# Reshaping a nanobody against UreE

The target is the urease accessory protein UreE from Alphaproteobacteria, possibly a single domain of it. The starting design is a 120-residue nanobody that meets a patch of target strands and loops with all three of its binding loops, CDR1 to CDR3.

Target sequence: MMITLEFEARFLRRKRMLTDCGLPFIVDLPETVSLDAGDAFLLDDGRRVIVRAAAEPVVEIRHKNLAKIAWHIGNRHTPCEIRQDYLVIRRDHVLEDLLVRLGTTLAIAEAPFNPEGGAYGVGRTHGHAH

Starting nanobody: EVQLVESGGGLVQPGGSLRLSCTTSTSLSSISRVGWYRQAPGKQRELVASISSLGITYYADSMKGRFTISRDNARNTVFLEMNNLTTEDTAVYYCNARIIEVFGGPQDYWGQGTQVTVSS

Predicted complex (target, then binder):
């Protein structure tokens, strides 16, 4: 079974949830967890629910010096997905204005968001993974 | 309960290659992550690489470019291909499976480990 969640909905501790096919289940964890795409819940009955990242409004960021741009994004503690040729953030008016002033090219998209930091569990995860 | 069986360890010369295998008792698509960890004598166990149920991979910085993690869902097997091995890679390599229980939270299951020894 699958459940499709936007980035903010992947931080949870206690919640009544529905799978994509409409099966209800309850999550009641000892502490808040950050879920990545590909994580799986084990239900009480032994069935499994795999987490997928929902498409949501994001900004694709291109620049000849992506490392410099990623540093500025990190300085604002903004979750950022790192791709080979571009970065991704969720829509953020203030940060988008800054990025334009830094000479970036922005493209608006609806896409799954899998930022760095959340995937590694040690204060950072890979942007398209863990 | 998930059972994990590692294989493919052994003795290899510096510059050589090995391929480790981890076979799971449960479908890989239902396990949140399968990871390879290693522990050298006197050191803490460290993450080497992991792969999610969706095929998303992660590598520790020190392994970048030398190691490749992959999966074969049909065989319920996760592989770690290790290239350009040095004596610093000598360790016991452990497979880990992570599942998130709705009431118990994250649960880790471990294999028994496979020894990798790099020496001339």

Numbering runs sequentially along each chain and follows no antibody scheme. In CDR3, Ile100 and Val102 form backbone hydrogen bonds with target Asp28, Ala40 and Leu42, while their side chains lie against target Phe41. Ser32 in CDR1 and Ser53 in CDR2 bond to the target backbone at Ala40 and Gly38, respectively.

Every structure and outcome here is computed, with nothing measured experimentally. Each round makes substitutions in the baseline, the best nanobody so far, and these are dropped unless the variant becomes the new baseline.

## Round 1

Arginine 33 and glutamate 101 both change to leucine. Arg33 grazes target Asp36, Ala37 and Asp39, and Glu101 rests on target Leu42. Affinity is expected to stay about the same.

The nanobody shifts: Leu33 has no stable partner, Leu101 still meets target Leu42, and binder Ser29 reaches target Arg48. The substitutions may be neutral or may offset each other.

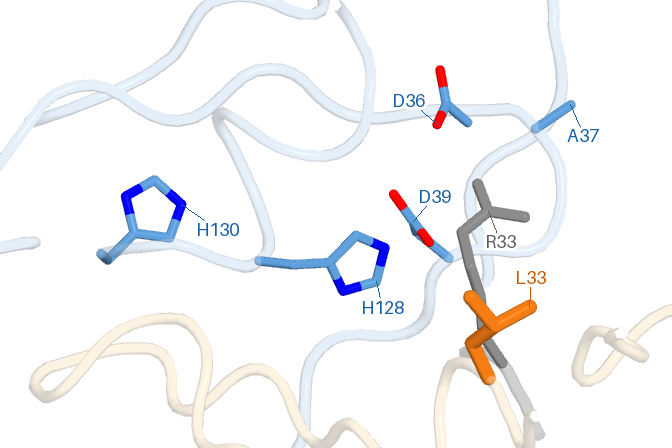
Arginine 33 to leucine, with the old side chain gray, the new one orange, and target residues including Asp36, Ala37 and Asp39 blue. Only one of the repeated predictions is pictured each time, with dashes for its possible hydrogen bonds; the text follows the consensus of the predictions, so the two can differ.

## Round 2

CDR3 takes isoleucine 100 to aspartate, valine 102 to alanine and glutamine 107 to valine. Ile100 touches target Asp39 and Phe41, Val102 touches target Phe25, Val27, Phe41 and Leu43, and Gln107 has no lasting contact. The combination is expected to reduce affinity sharply.

No reliable pose emerges. A carboxylate beside target Asp39 and Phe41 is plausibly unfavorable, but the three effects cannot be separated.

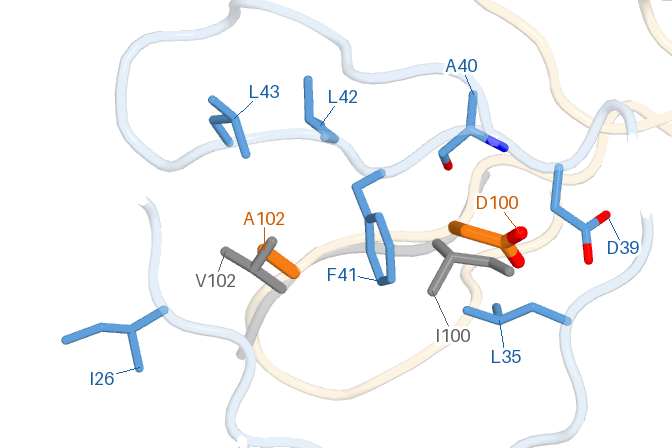
Isoleucine 100 to aspartate and valine 102 to alanine, overlaid on the earlier pose near target Asp39, Phe41 and Leu43.

## Round 3

Glutamate 101, lying against target Leu42, changes to lysine. This is expected to enhance affinity, and the variant becomes the baseline.

The pose adjusts, and Lys101 only brushes target Leu29 and Leu42, so direct contacts do not explain the gain. A positive charge may suit a site carrying several aspartates, an advantage leucine could not offer in round 1.

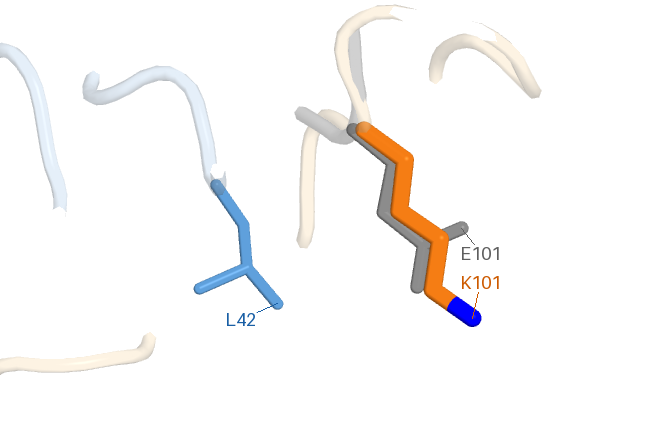
Glutamate 101 to lysine beside target Leu42.

## Round 4

In CDR2, tyrosine 58, now just reaching target Glu116, changes to leucine. Expected affinity is essentially unchanged.

Leu58 makes no consistent contact, suggesting that the aromatic ring contributes little.

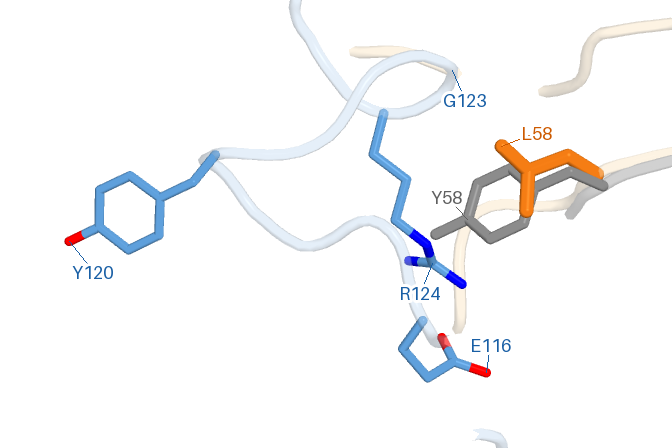
Tyrosine 58 to leucine, with target Glu116, Tyr120 and Arg124.

## Round 5

Serine 29 and isoleucine 56 both change to tryptophan. The Ser29 backbone bonds to target Arg48, and Ile56 leans on target Ala37. The pair is expected to reduce affinity.

Trp29 keeps its bond and adds packing against target Arg48, but Trp56 loses contact. The bulky ring may fit poorly against this target loop.

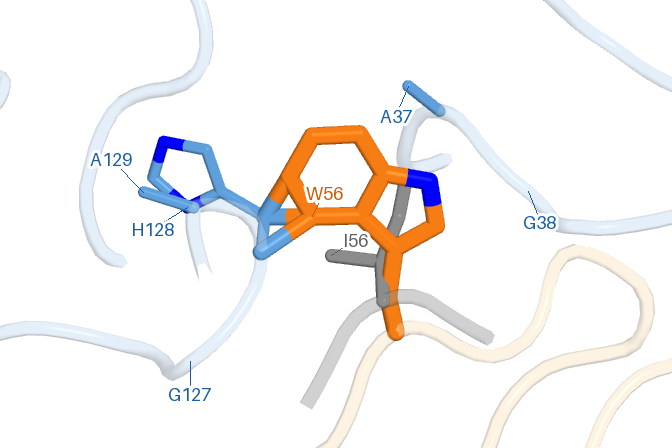
Isoleucine 56 to tryptophan, with target Ala37 and Gly38.

## Round 6

This round changes phenylalanine 103 to isoleucine and glycine 105 to leucine. Phe103 lies against target Asp28 and Asp44, while Gly105 skims target Leu29 and Pro30. A large reduction in affinity is expected.

Ile103 keeps only faint contacts, and Leu105 meets target Pro30 and Glu31. Despite extra packing nearby, binder Val102 loses its backbone bond to target Leu42. Disturbed backbone pairing may outweigh the added surface.

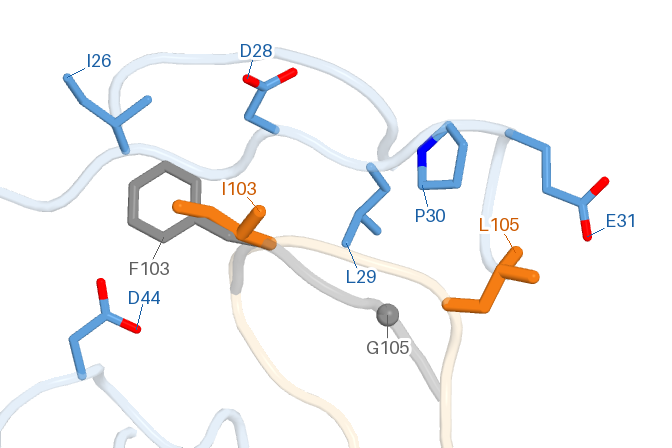
Phenylalanine 103 to isoleucine and glycine 105 to leucine, near target Asp28, Pro30 and Asp44.

## Round 7

CDR2 takes serine 53 to phenylalanine and isoleucine 56 to valine. Ser53 bonds to target Gly38 through both backbone and side chain, and Ile56 touches target Ala37. These are expected to reduce affinity greatly.

Phe53 retains the backbone bond and reaches target Ala40 and Ile50, while Val56 scarcely meets Ala37. Losing the hydroxyl bond and loosening the loop contact may cost more than is gained, even with a new salt bridge from binder Arg33 to target Asp36.

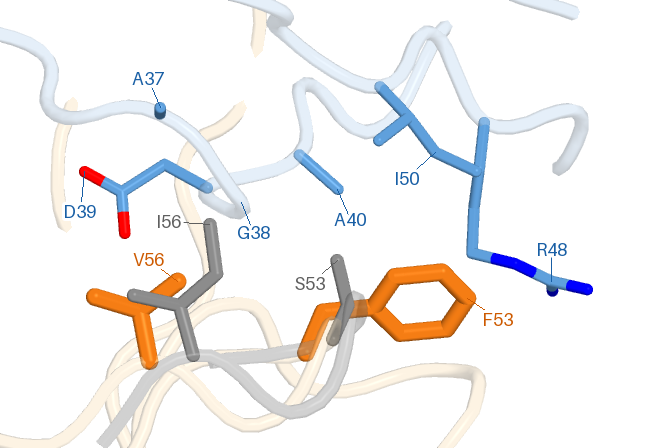
Serine 53 to phenylalanine and isoleucine 56 to valine, near target Ala37, Gly38 and Ile50.

## Round 8

The substitutions are serine 32 to asparagine, isoleucine 56 to methionine and phenylalanine 103 to arginine. On the target, Ser32 bonds to Asp39 and Ala40, Ile56 touches Ala37, and Phe103 meets Asp28 and Asp44. Much lower affinity is expected.

Arg103 forms a salt bridge with target Asp44, Met56 makes only glancing contact, and Asn32 keeps the Ala40 bond. However, binder Arg33 loses its bridge to target Asp39, and CDR2 loses contacts with target Gly38. The larger Asn32 may displace its neighbors.

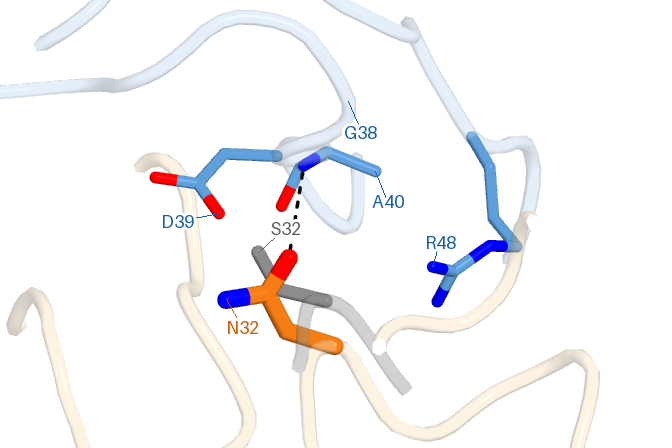
Serine 32 to asparagine beside target Asp39 and Ala40.

## Round 9

Tyrosine 58 changes to lysine, and phenylalanine 103 to arginine. Tyr58 grazes target Glu116, and Phe103 rests on target Asp28 and Asp44. Together they are expected to enhance affinity, and both enter the baseline.

Lys58 forms a salt bridge with target Asp36, and Arg103 with target Asp44. Charge complementarity is the likely reason, though neither substitution is tested alone.

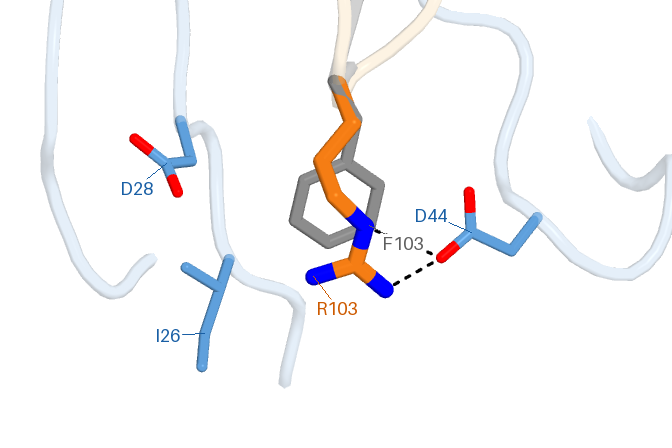
Phenylalanine 103 to arginine, near target Ile26, Asp28 and Asp44.

## Round 10

Serine 32, which sits against target Ala40 and bonds to its backbone, changes to threonine. This alone is expected to reduce affinity sharply.

Thr32 keeps the bond but packs against target Asp39 instead. Threonine adds only a methyl group, so this position probably has very little room.

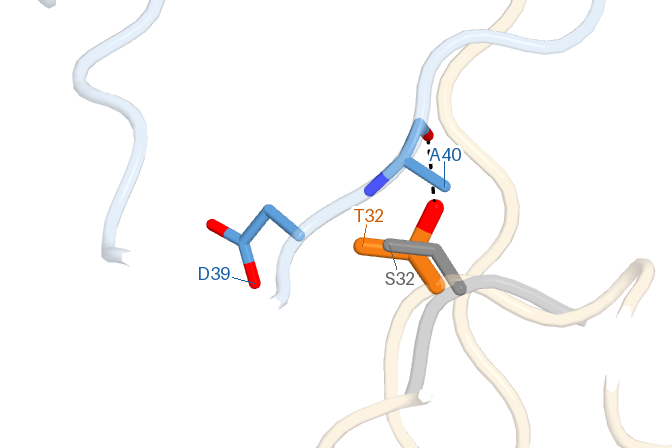
Serine 32 to threonine beside target Asp39 and Ala40.

## Round 11

This round combines serine 32 to alanine, serine 53 to threonine and proline 106 to leucine. The serines bond to target Ala40 and Gly38, respectively, and Pro106 touches target Val33. Expected affinity falls steeply.

On the target, Ala32 meets Asp39 and Ala40, Thr53 meets Ile50, and Leu106 stays on Val33. Both serine hydrogen bonds disappear, a likely cost that a new bond from binder Arg33 to target Ala37 does not repay.

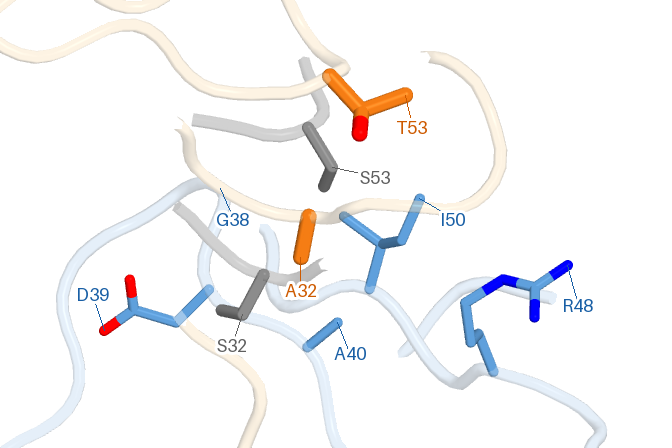
Serine 32 to alanine and serine 53 to threonine, near target Gly38, Ala40 and Ile50.

## Round 12

CDR3 takes isoleucine 99 to phenylalanine, isoleucine 100 to methionine and lysine 101 to arginine. On the target, Ile99 touches Leu42, Ile100 touches Asp39 and Phe41, and Lys101 brushes Leu29 and Leu42. The set is expected to reduce affinity.

Phe99 hardly reaches Leu42, Met100 trades target Asp39 for Leu35, and Arg101 remains peripheral. The branched isoleucines may fit this strand better.

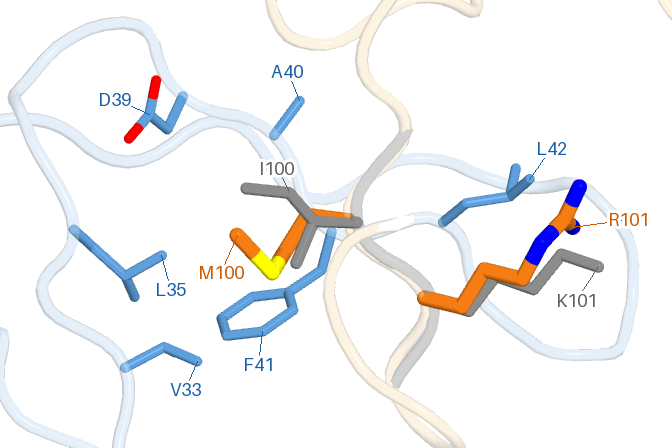
Isoleucine 100 to methionine and lysine 101 to arginine, near target Leu35, Phe41 and Leu42.

## Round 13

Serine 32 changes to aspartate, and lysine 58 to glutamine. Ser32 bonds to target Ala40, and Lys58 pairs with target Asp36. This is expected to reduce affinity greatly.

Asp32 keeps the bond but sits close to target Asp39, while Gln58 loses the salt bridge. Added repulsion and lost attraction probably both contribute.

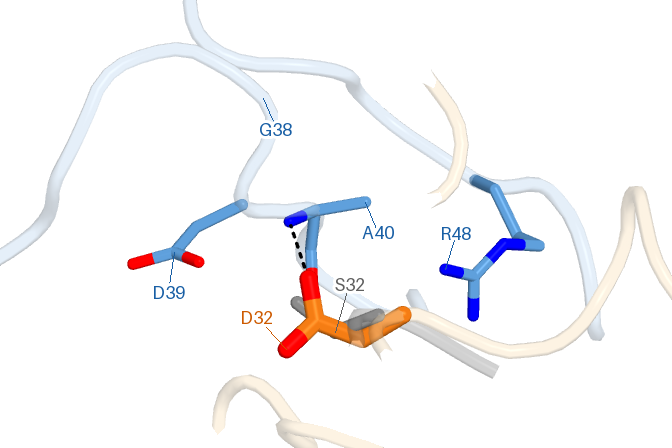
Serine 32 to aspartate beside target Asp39 and Ala40.

## Round 14

Lysine 58, paired with target Asp36, changes to asparagine, and proline 106, on target Val33, to methionine. Reduced affinity is expected.

Met106 still touches Val33, whereas Asn58 finds no steady partner. The missing salt bridge is the likelier cause.

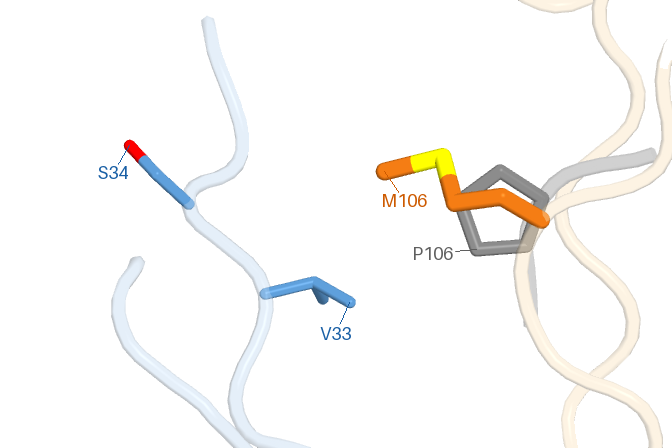
Proline 106 to methionine beside target Val33 and Ser34.

## Round 15

Valine 102 changes to alanine, and proline 106 to valine. Val102 lies against target Phe25, Phe41 and Leu43, and Pro106 against target Val33. The pair is expected to enhance affinity and joins the baseline.

Ala102 keeps both backbone bonds and the Phe41 contact, and Val106 stays on Val33. Binder Gly104 gains a backbone bond to target Asp28, while Arg103 exchanges its salt bridge for packing on target Ile26. A smaller side chain and the removal of proline's constraint may let CDR3 pair more fully.

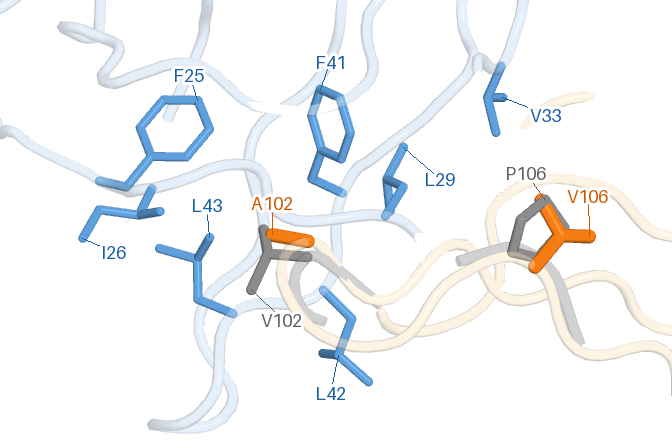
Valine 102 to alanine and proline 106 to valine, near target Phe25, Val33 and Phe41.

## Round 16

The substitutions are serine 53 to asparagine, glycine 105 to serine and glutamine 107 to tyrosine. Ser53 bonds to target Gly38, Gly105 skims target Leu29 and Pro30, and Gln107 has no stable contact. Enhanced affinity is expected, so all three enter the baseline.

Asn53 keeps the backbone bond and touches target Ala40, Ser105 settles on target Pro30, and Tyr107 stays unengaged. Binder Ser52 and Leu54 gain hydrogen bonds to target Gly38, although Ile100 leaves target Asp39. Better anchoring of CDR2 may explain the gain.

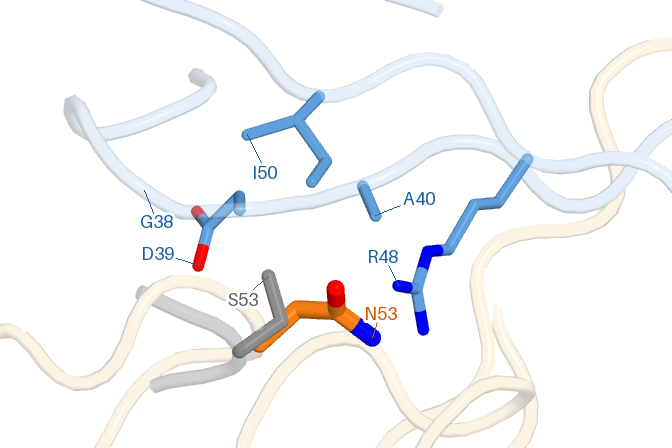
Serine 53 to asparagine, near target Gly38 and Ala40.

## Round 17

Asparagine 53, at target Gly38 and Ala40, and serine 105, at target Pro30, both change to arginine. They are expected to reduce affinity.

Arg105 still touches Pro30, but Arg53 approaches target Arg48, and binder Asp61 nears target Glu116. Residues 52 to 54 of the binder lose their bonds to target Gly38, possibly because like charges push CDR2 out of place.

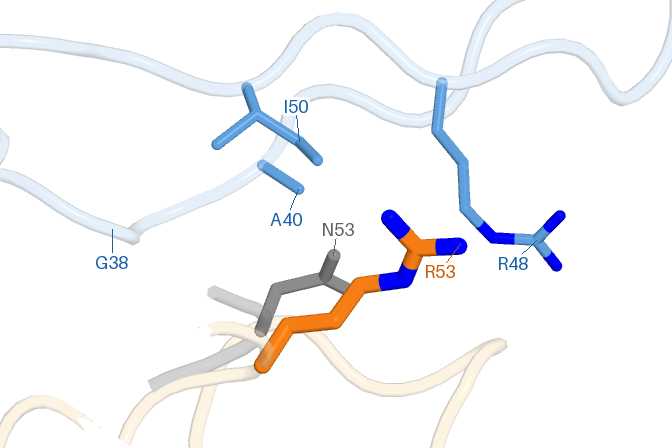
Asparagine 53 to arginine, near target Gly38 and Arg48.

## The final design

The best design comes from round 16 and is expected to have much higher affinity than the start. It carries the new residues Asn53, Lys58, Lys101, Ala102, Arg103, Ser105, Val106 and Tyr107, and its interface is predicted with confidence.

Final nanobody: EVQLVESGGGLVQPGGSLRLSCTTSTSLSSISRVGWYRQAPGKQRELVASISNLGITKYADSMKGRFTISRDNARNTVFLEMNNLTTEDTAVYYCNARIIKARGSVYDYWGQGTQVTVSS

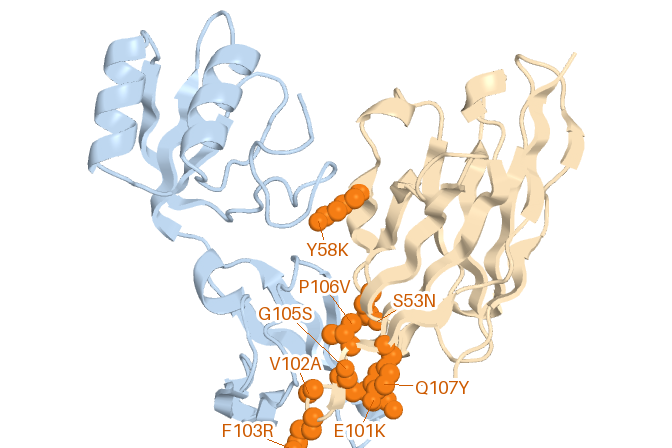
The final complex, with the target pale blue, the nanobody pale orange and side chains that differ from the start as orange spheres.

## What this target wants

The predictions favor backbone pairing in two places: binder positions 100, 102 and 104 with target Leu42 and Asp28, and CDR2 with target Gly38. Modest hydrophobic side chains accompany it: isoleucines at binder positions 56, 99 and 100, alanine at 102 and valine at 106.

They also favor serine at binder position 32, serine or asparagine at 53, and lysine at 101 and at 58, opposite target Asp36. Arginine suits 103, although its salt bridge appears dispensable.

The predictions argue against replacing binder Ser32, even with threonine. With less certainty, because these substitutions come in combinations, they disfavor bulky residues at 53, replacing Ile56, acidic groups near target Asp39, positive charge near target Arg48, and extra packing that costs backbone hydrogen bonds.